# A nanobody on a strand-and-loop face of a DUF4912 domain

The surface to be covered is a mostly greasy patch built from neighbouring strands and loops, with acidic residues set among the nonpolar ones. It belongs to a DUF4912 domain-containing protein from Neobacillus, and the binder is a nanobody that reaches it with all three of its loops. Both the structures and the binding results described here come from computation; none has been measured in a laboratory.

Target sequence: MIQEMPIKGELKAKLVTPQKMFLYWDASDIPKKIIQSFFHLNFDKLVPIVRIYDVTEIIFNGKNAHHFYEVSISYQQGFWFIKGLTANRSYVAELGVYVSETSFFPIFRSTCIHTPSADIPLSNELYQDVLQFKRYEEEPPKWRDYVSTYSYYVEKNRPEENNA

Starting nanobody sequence: QVQLQESGGGLEQAGDSLRLSCAASGLTFRIYATGWFRQAPGKEREFVAYIISPGGSTYYTNSVKGRFTISRDNAKNTVYLQMNSLKPEDTAVYYCARLRLLTYDTSESEYAYWGQGTQVTVSS

Here is the predicted structure of the unmutated complex.
């Protein structure tokens, strides 16, 4: 079964500042087709989840991150900001859904993103890259009264997850 | 196991405000959906509002939009229902509940964990 290999290239991540990343994707029908095919569930009725894994100095296998953060998002919005990243770390993002009470199914996975050391000043090239995303942060979506476009990364010790 | 306890019910006059709390204890997930339901005398239990945390997505049944606000205090593991501009038709036992599968579903059959309820009575 290829259901355990998240698709790469559809979920993109870029640093906005040394402590903030911008996640973005095309809101295609790929997740709907995958979820219907593998689980006979309707993706439109499931809550899309982004997970951010701290994978510093490991080869990430989907389960071996030091910590991870998860947040519900709007798939149709096509972007999300993560603030409060730690300097000198490596992160991978996944977009997916829970297909049962405890089983998260990753659909998309980003490339690894590296935060710089706190002692390294933001370069002009990195600053120019960040400016291209500023319009998304300053134009809040209007389709839900309480939908946020960002969240703060919170490191937690999590119990070992049950992979039933 | 998640255990839920509502509090904050009482007797109010029409036009007044009341805040309900839903405290969770036991094993909890970082991401979850909590809903409020109510059951008026002689009626079936009906959906009122839900919140998905973190992310903050909310949804309200039409009869309470603009009057009720659902919110969460992550540090206290508590969900609130702020009820403003109360009407006699809001009289009911209010229940908080959590979804079994993380969906946008408002059907009570999809909620696995329930509190015992708190009475709200609104007099004219």
């Amino acid at each position: 079964m290829i259901q355990e290999m998240p698709i790469k290239g559809e979920l993109k991540a870029k640093l906005v500042t040394p402590q903030k990343m911008f996640l973005y994707w095309d809101a295609s029908d790929i997740p709907k087709k995958i979820i219907q095919s593998f689980f006979h569930l309707n993706f439109d009725k499931l809550v899309p989840i982004v997970r951010i894994y701290d994978v510093t100095e490991i080869i990430f296998n989907g389960k071996n991150a030091h910590h991870f953060y998860e947040v519900s998002i709007s798939y149709q919005q096509g972007f999300w900001f993560i603030k409060g990243l730690t300097a000198n770390r490596s992160y991978v993002a996944e977009l997916g859904v829970y297909v049962s009470e405890t089983s998260f199914f990753p659909i998309f996975r980003s490339t690894c993103i590296h935060t710089p050391s706190a002692d390294i000043p933001l370069s002009n090239e990195l600053y120019q890259d960040v400016l291209q995303f500023k319009r998304y942060e300053e134009e809040p979506p209007k389709w839900r009264d309480y939908v946020s476009t960002y969240s703060y990364y919170v490191e937690k010790n999590r119990p070992e997850e049950n992979n039933a | 196991q998640v255990q839920l306890q509502e509090s904050g019910g009482g007797l109010e006059q029409a036009g007044d405000s009341l805040r309900l709390s839903c405290a969770a204890s036991g094993l909890t997930f970082r991401i979850y959906a909590t809903g409020w339901f109510r059951q008026a005398p002689g009626k079936e239990r009906e959906f009122v509002a839900y919140i998905i945390s973190p992310g903050g997505s909310t949804y309200y049944t039409n009869s309470v939009k603009g009057r009720f606000t659902i919110s969460r205090d992550n540090a206290k593991n508590t969900v609130y229902l702020q009820m403003n501009s109360l009407k006699p038709e809001d009289t009911a036992v209010y229940y908080c509940a959590r979804l079994r599968l993380l969906t946008y579903d408002t059907s009570e059959s999809e909620y696995a964990y329930w509190g015992q309820g708190t009475q709200v009575t609104v007099s004219s």

In the starting model, CDR3 does much of the work. Binder L101 sits against the target's L46, V99 and S100, while L102 covers V47 and I49 and pairs backbone to backbone with V47. Binder Y104 lies over L46, V47 and P48 and makes a backbone pairing with K45, and Y113 hydrogen-bonds to E101. From CDR2, I52 touches V47, and P54 rests on V71 and pairs with the backbone of S72. From CDR1, I31 reaches I49, E70, V71 and S72. This starting design is the first parent.

## 1. L101R

The first variant carries a single CDR3 mutation, L101R, and it ranks far worse than the parent. The parent stays as it is. L101 is a nonpolar side chain resting on the target's L46, V99 and S100. With arginine there, the model no longer settles on a binding mode, so there are no new contacts to read. A likely reason is that a long, charged side chain is a poor replacement for leucine beside L46 and V99.

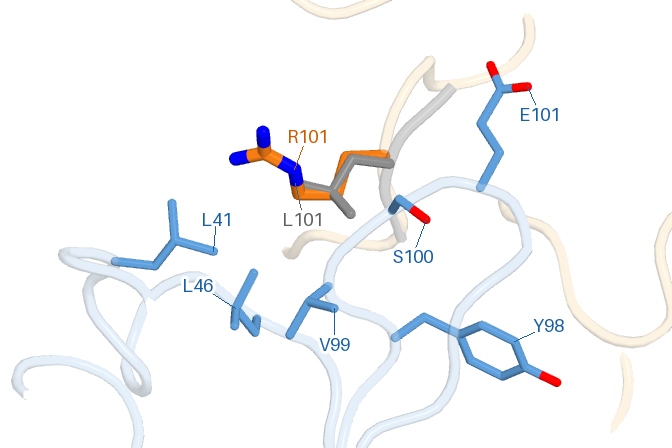
Close-up of L101R with the target's L46, V99 and S100 among the residues drawn; the old side chain is gray, the new one orange and the target blue. Dashes in these pictures mark polar contacts in a single prediction; only those that persist from model to model count as bonds in the text.

## 2. G55H + L101T + Y113F

This variant combines G55H in CDR2 with L101T and Y113F in CDR3. It is predicted to bind far worse, and none of the three is kept. In the parent, G55 only grazes the target, near V71, S72 and W80; L101 fills its place against L46, V99 and S100; and Y113 hydrogen-bonds to E101. The modelled complex loses its definition. Threonine is smaller and more polar than leucine, and phenylalanine lacks the hydroxyl of tyrosine, so either could contribute, but the three changes came together and the blame cannot be divided.

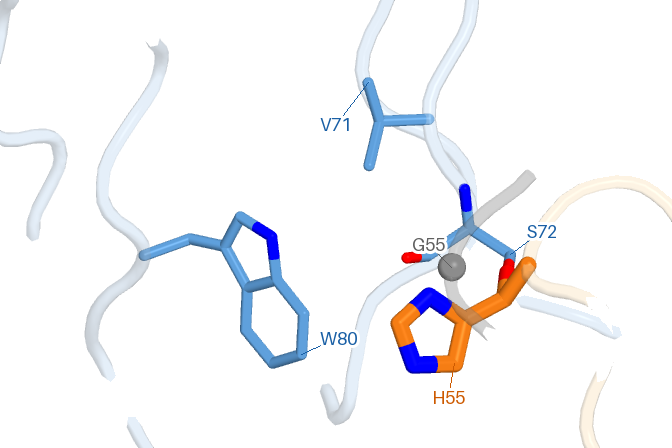
Close-up of G55H with the target's V71, S72 and W80.

## 3. I31T

Here the CDR1 mutation I31T is made alone, and the variant ranks higher than the parent. It becomes the new parent, with T31 carried forward. Isoleucine had lain against the target's I49, E70, V71 and S72. Threonine gives up the contacts with V71 and S72, keeps those with I49 and E70, and adds a hydrogen bond to E70. The gain probably reflects a small polar side chain suiting the acidic E70 better than a purely greasy one, while still fitting beside I49.

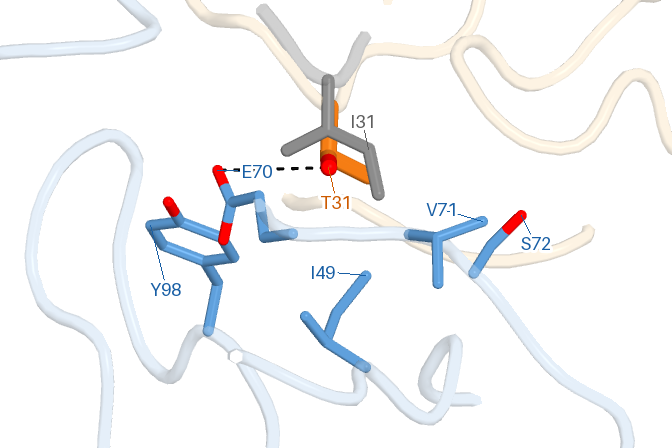
Close-up of I31T with the target's I49, E70, V71 and S72 among the residues drawn.

## 4. L102R

L102R changes the leucine next to L101 in CDR3. The variant ranks far below the parent, which is retained. L102 lies against the target's V47, I49 and Y98, and its backbone pairs with that of V47. Once arginine replaces it, no dependable arrangement of the two proteins emerges. As a likely cause, putting a positive charge among V47 and I49 costs nonpolar contact without an evident partner in return.

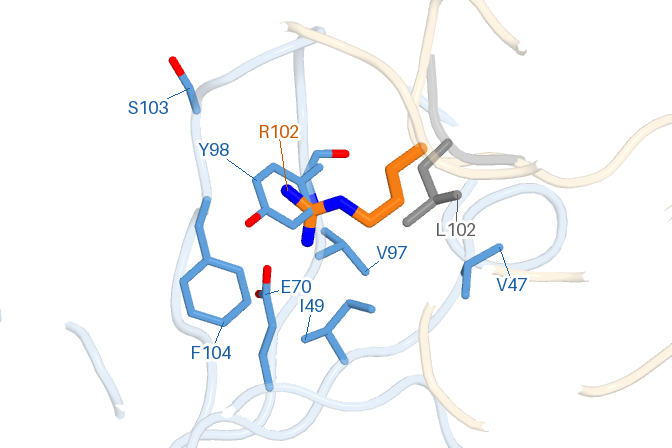
Close-up of L102R, laid onto the earlier design's pose, with the target's V47, I49 and Y98 among the residues drawn.

## 5. R30T

This variant shortens a CDR1 side chain through R30T. It is predicted to bind worse, so arginine remains. In the parent, R30 makes only light contact with the target, brushing F68, E70, R158, P159 and E160. Threonine keeps just a faint touch on E70, and the binder shifts on the surface. Arginine's length and positive charge may be useful near the acidic E70 and E160, although such light contacts support only a tentative reading.

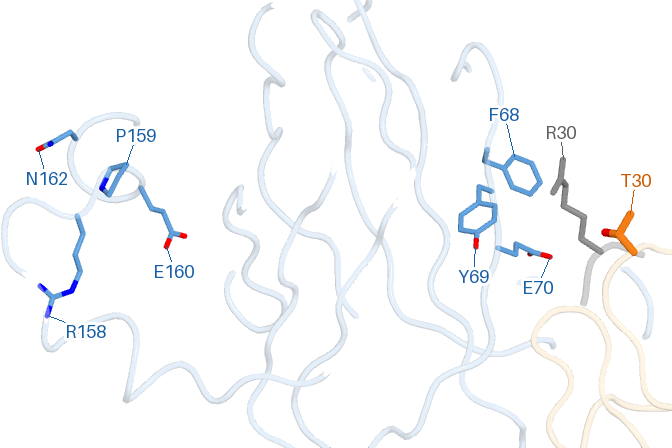
Close-up of R30T with the target's F68, E70, R158, P159 and E160 among the residues drawn.

## 6. S57Y

S57Y places an aromatic side chain in CDR2, and the variant ranks higher than the parent. It becomes the parent, now carrying T31 and Y57. S57 had merely skimmed the target's D145 and V147. The tyrosine settles against R144, D145 and Y146, while the binder shifts and Y104 gives up its contact with P48. The likeliest benefit is the larger surface that an aromatic ring offers at the edge of the interface.

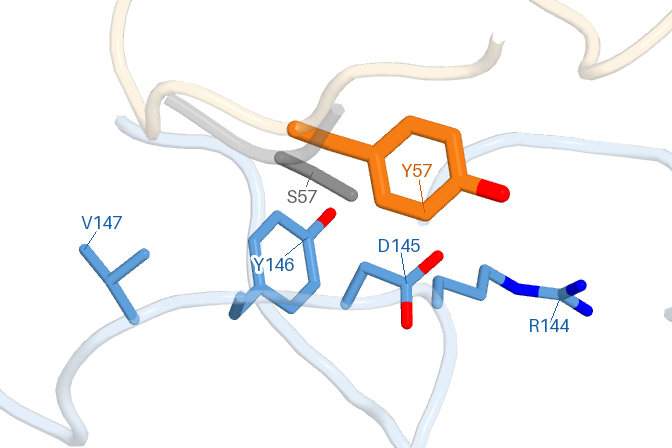
Close-up of S57Y with the target's R144, D145, Y146 and V147.

## 7. F29S

In CDR1, F29S swaps a large aromatic side chain for a small polar one. This variant is predicted to bind better, and S29 joins T31 and Y57 in the new parent. What F29 had given the interface was a hydrogen bond from its backbone to the target's N157, not a steady side-chain contact. S29 itself makes only a glancing contact with E101. The binder shifts, R30 leaves Y98, and binder R98, at the base of CDR3, forms a salt bridge with E101. That new charge pairing may account for the gain, but the shift makes the link uncertain.

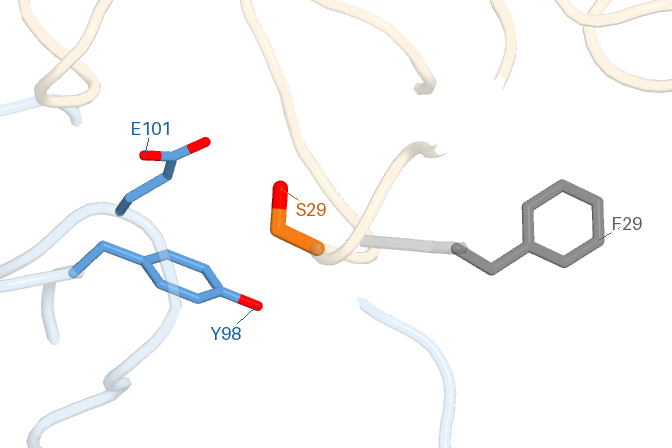
Close-up of F29S, with the old binder laid onto the new pose and the target's Y98 and E101 drawn.

## 8. T106V

T106V is a modest swap in CDR3, similar in size but less polar. The variant ranks level with the parent, and the parent is kept. T106 has no lasting contact with the target; V106 gains one with V147 as the binder moves slightly. The nonpolar match looks reasonable, yet it brings no predicted advantage, perhaps because it is a single small contact.

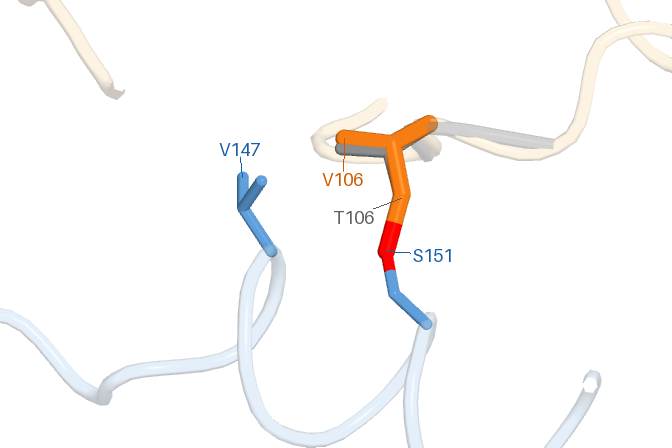
Close-up of T106V, with the old binder laid onto the new pose and the target's V147 and S151 drawn.

## 9. Y57R

This variant returns to CDR2 with Y57R, testing charge in place of the aromatic ring. It ranks lower than the parent, and Y57 stays. In the current parent, the tyrosine touches the target only lightly, at E161. The arginine is no better anchored, grazing I73, S74 and W80 instead. The binder shifts, and the salt bridge between binder R98 and target E101 disappears. Loss of that charge pairing is a plausible reason for the decline.

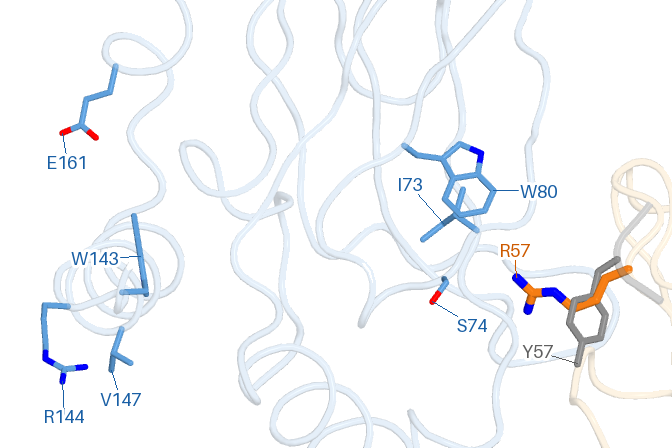
Close-up of Y57R with the target's I73, S74, W80 and E161 among the residues drawn.

## 10. I52V + G56W + T106V

Three mutations arrive together: I52V and G56W in CDR2, and T106V in CDR3. The variant is predicted to bind better, and all three are carried into the new parent alongside S29, T31 and Y57. V52 keeps the contact with the target's V47 that I52 had. G56 had no steady contact, whereas W56 lies against I73, S74, W80 and Y153 and hydrogen-bonds to the backbone of I73. V106 touches nothing consistently. Y104 gains contact with K45, while the R98 salt bridge with E101 is lost. The broad aromatic surface of W56, set beside W80 and Y153, is the most visible addition, but this variant does not isolate its effect.

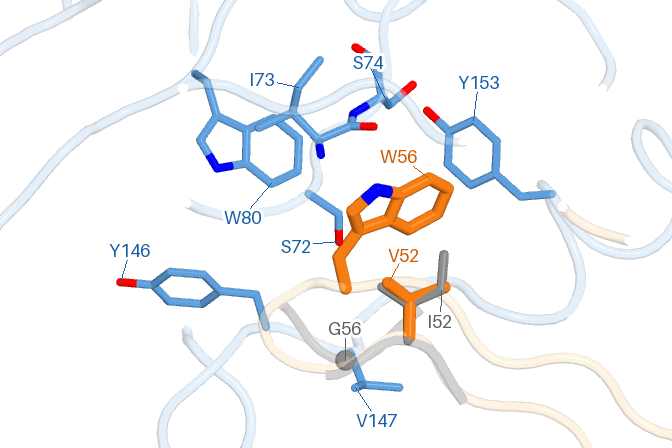
Close-up of G56W and I52V, with the old binder laid onto the new pose and the target's I73, S74, W80 and Y153 among the residues drawn.

## 11. Y57F

Y57F removes only the hydroxyl from the CDR2 tyrosine. The variant ranks about the same as the parent, which remains in place. Y57 now makes a slight contact with the target's N157; F57 rests on Y146 instead, and Y104 loses its contact with K45 as the binder shifts. The near-equal ranking suggests that the hydroxyl matters little here and that the ring can serve without it.

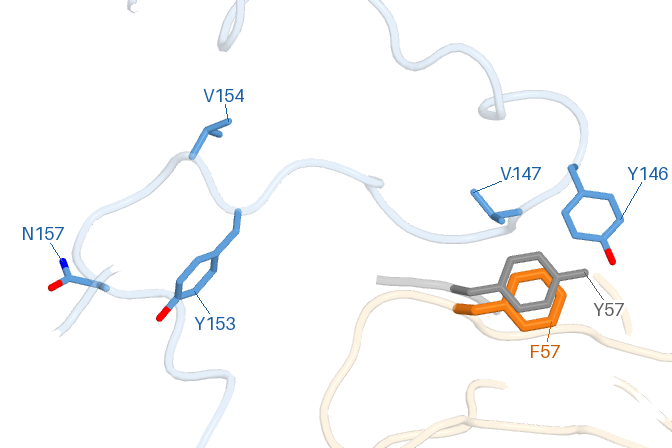
Close-up of Y57F with the target's Y146 and N157 among the residues drawn.

## 12. P54A + G55A + L101Y

This variant joins two CDR2 mutations, P54A and G55A, to L101Y in CDR3. It ranks far worse, and the parent is unchanged. P54 lies on the target's V71 and pairs with the backbone of S72; G55 brushes V71 and S72; L101 covers L46, V99 and S100. The model finds no reliable placement for the altered binder. Alanine offers less nonpolar surface than proline, and tyrosine is bulkier and more polar than leucine, but the combination does not show which change does the harm.

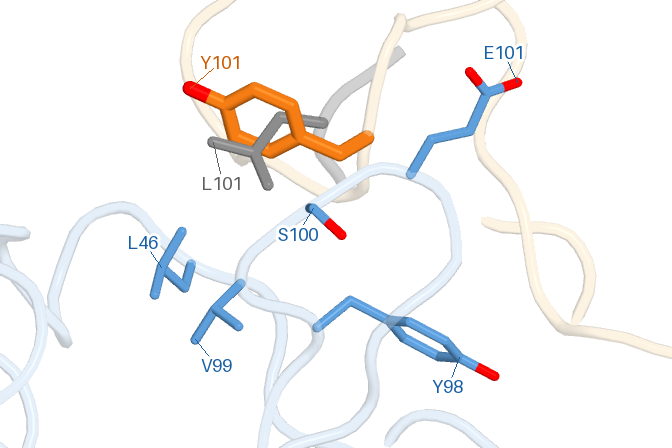
Close-up of L101Y, laid onto the earlier design's pose, with the target's L46, V99 and S100 among the residues drawn.

## 13. T31R

T31R puts a long, positively charged side chain in CDR1. The variant is predicted to bind far worse, so T31 is retained. T31 touches the target's I49 and hydrogen-bonds to E70 through both backbone and side chain. R31 forms a salt bridge with E70, contacts Y98 and hydrogen-bonds to it, and also hydrogen-bonds to the backbone of E101. Yet the binder shifts, and neighbouring R30 loses its contacts with F68 and E70. Arginine's bulk may displace R30, but the contacts alone do not explain so large a drop.

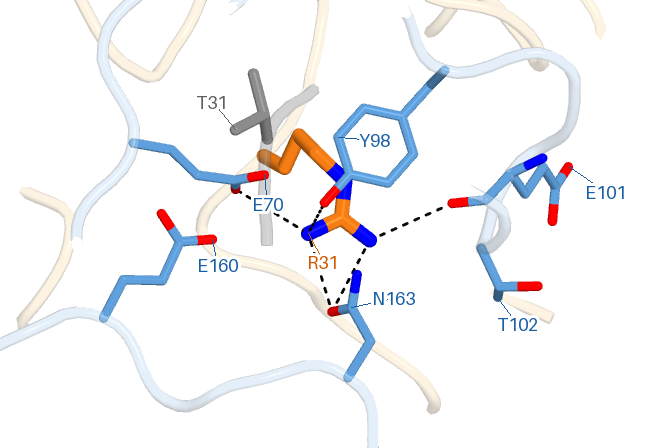
Close-up of T31R, with the old binder laid onto the new pose and the target's E70, Y98 and E101 among the residues drawn.

## 14. T31Y + L101F + L102I

Here T31Y in CDR1 is combined with L101F and L102I in CDR3. The variant ranks far below the parent, and none of its mutations is adopted. The parent's T31 bonds to the target's E70, L101 covers L46, V99 and S100, and L102 covers V47 and I49. All three replacements can make nonpolar contact, but the modelled interface does not hold together. Changed side-chain size or shape may be to blame; the separate contributions are unknown.

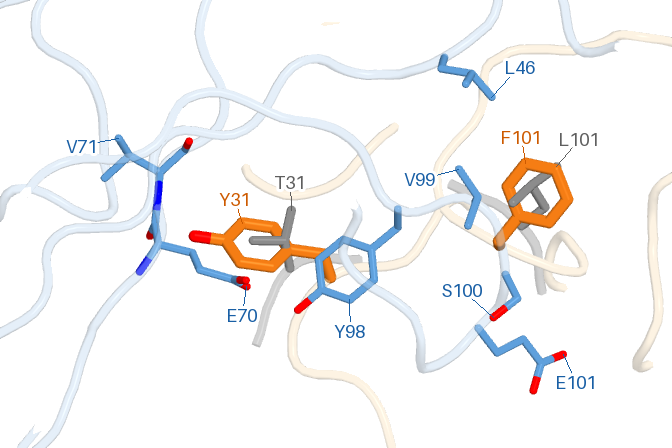
Close-up of T31Y and L101F with the target's L46, E70, V99 and S100 among the residues drawn.

## 15. Y104T

Y104T trims a large aromatic residue in CDR3. The variant ranks far worse, and the parent keeps its tyrosine. Y104 covers the target's K45, L46, V47 and P48 and pairs through its backbone with K45. T104 preserves the backbone pairing but loses all the side-chain coverage. Elsewhere, P54 leaves V71 and the salt bridge between binder R100 and target E101 breaks. The missing aromatic surface is the likely main cost.

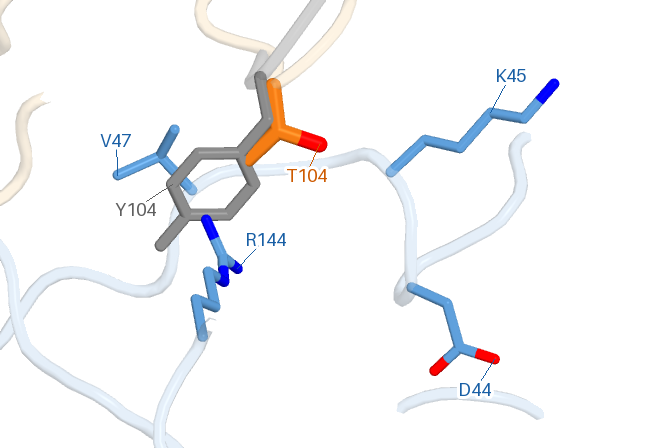
Close-up of Y104T, with the old binder laid onto the new pose and the target's K45 and V47 among the residues drawn.

## The resulting design

The best-ranked design is the parent that emerged from I52V + G56W + T106V. It differs from the start by F29S, I31T, I52V, G56W, S57Y and T106V, and is predicted to bind far better than the starting nanobody.

Final nanobody sequence: QVQLQESGGGLEQAGDSLRLSCAASGLTSRTYATGWFRQAPGKEREFVAYIVSPGWYTYYTNSVKGRFTISRDNAKNTVYLQMNSLKPEDTAVYYCARLRLLTYDVSESEYAYWGQGTQVTVSS

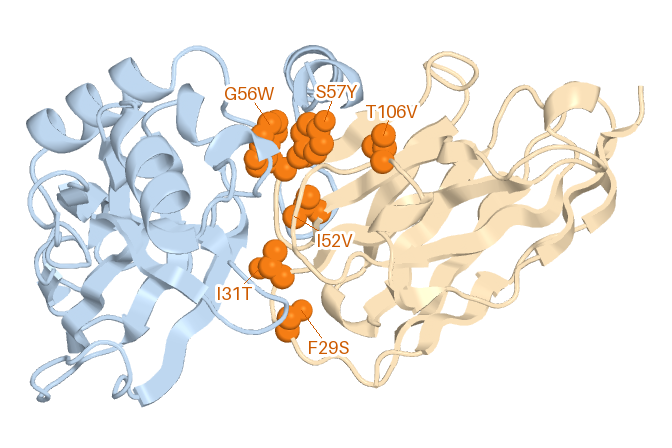
The whole final complex, with the target pale blue, the binder pale orange and the side chains that differ from the start shown as orange spheres.

## What this target wants from a binder

The predictions favor a nonpolar core from CDR3. Leucine at 101 and 102 suits the target's L46, V47, I49 and V99; arginine at either position is strongly disfavored. Other replacements there also fared badly, but only in combinations. Y104 should stay large and aromatic over K45 to P48, since a backbone pairing alone does not compensate for its loss.

In CDR1, position 31 favors a small polar side chain beside E70. Threonine outranks isoleucine, and arginine fails despite pairing with that acid. Arginine at 30 is preferred to threonine, while serine at 29 is preferred to phenylalanine.

In CDR2, an aromatic ring at 57 is favored over serine or arginine, with or without a hydroxyl. Tryptophan at 56 is promising against I73, S74, W80 and Y153, though it was never tested alone. P54 and G55 are best left in place as a precaution, because their replacements were tried only alongside other mutations. The same doubt covers Y113, whose hydrogen bond to E101 is worth keeping. Valine is tolerated at 106, and at 52 it keeps the contact with V47, but its own effect there is unknown.

Above all, the predictions warn against placing charge in the greasy centre, and against judging a mutation by its new contacts alone: a side chain can gain bonds while the interface around it gets worse.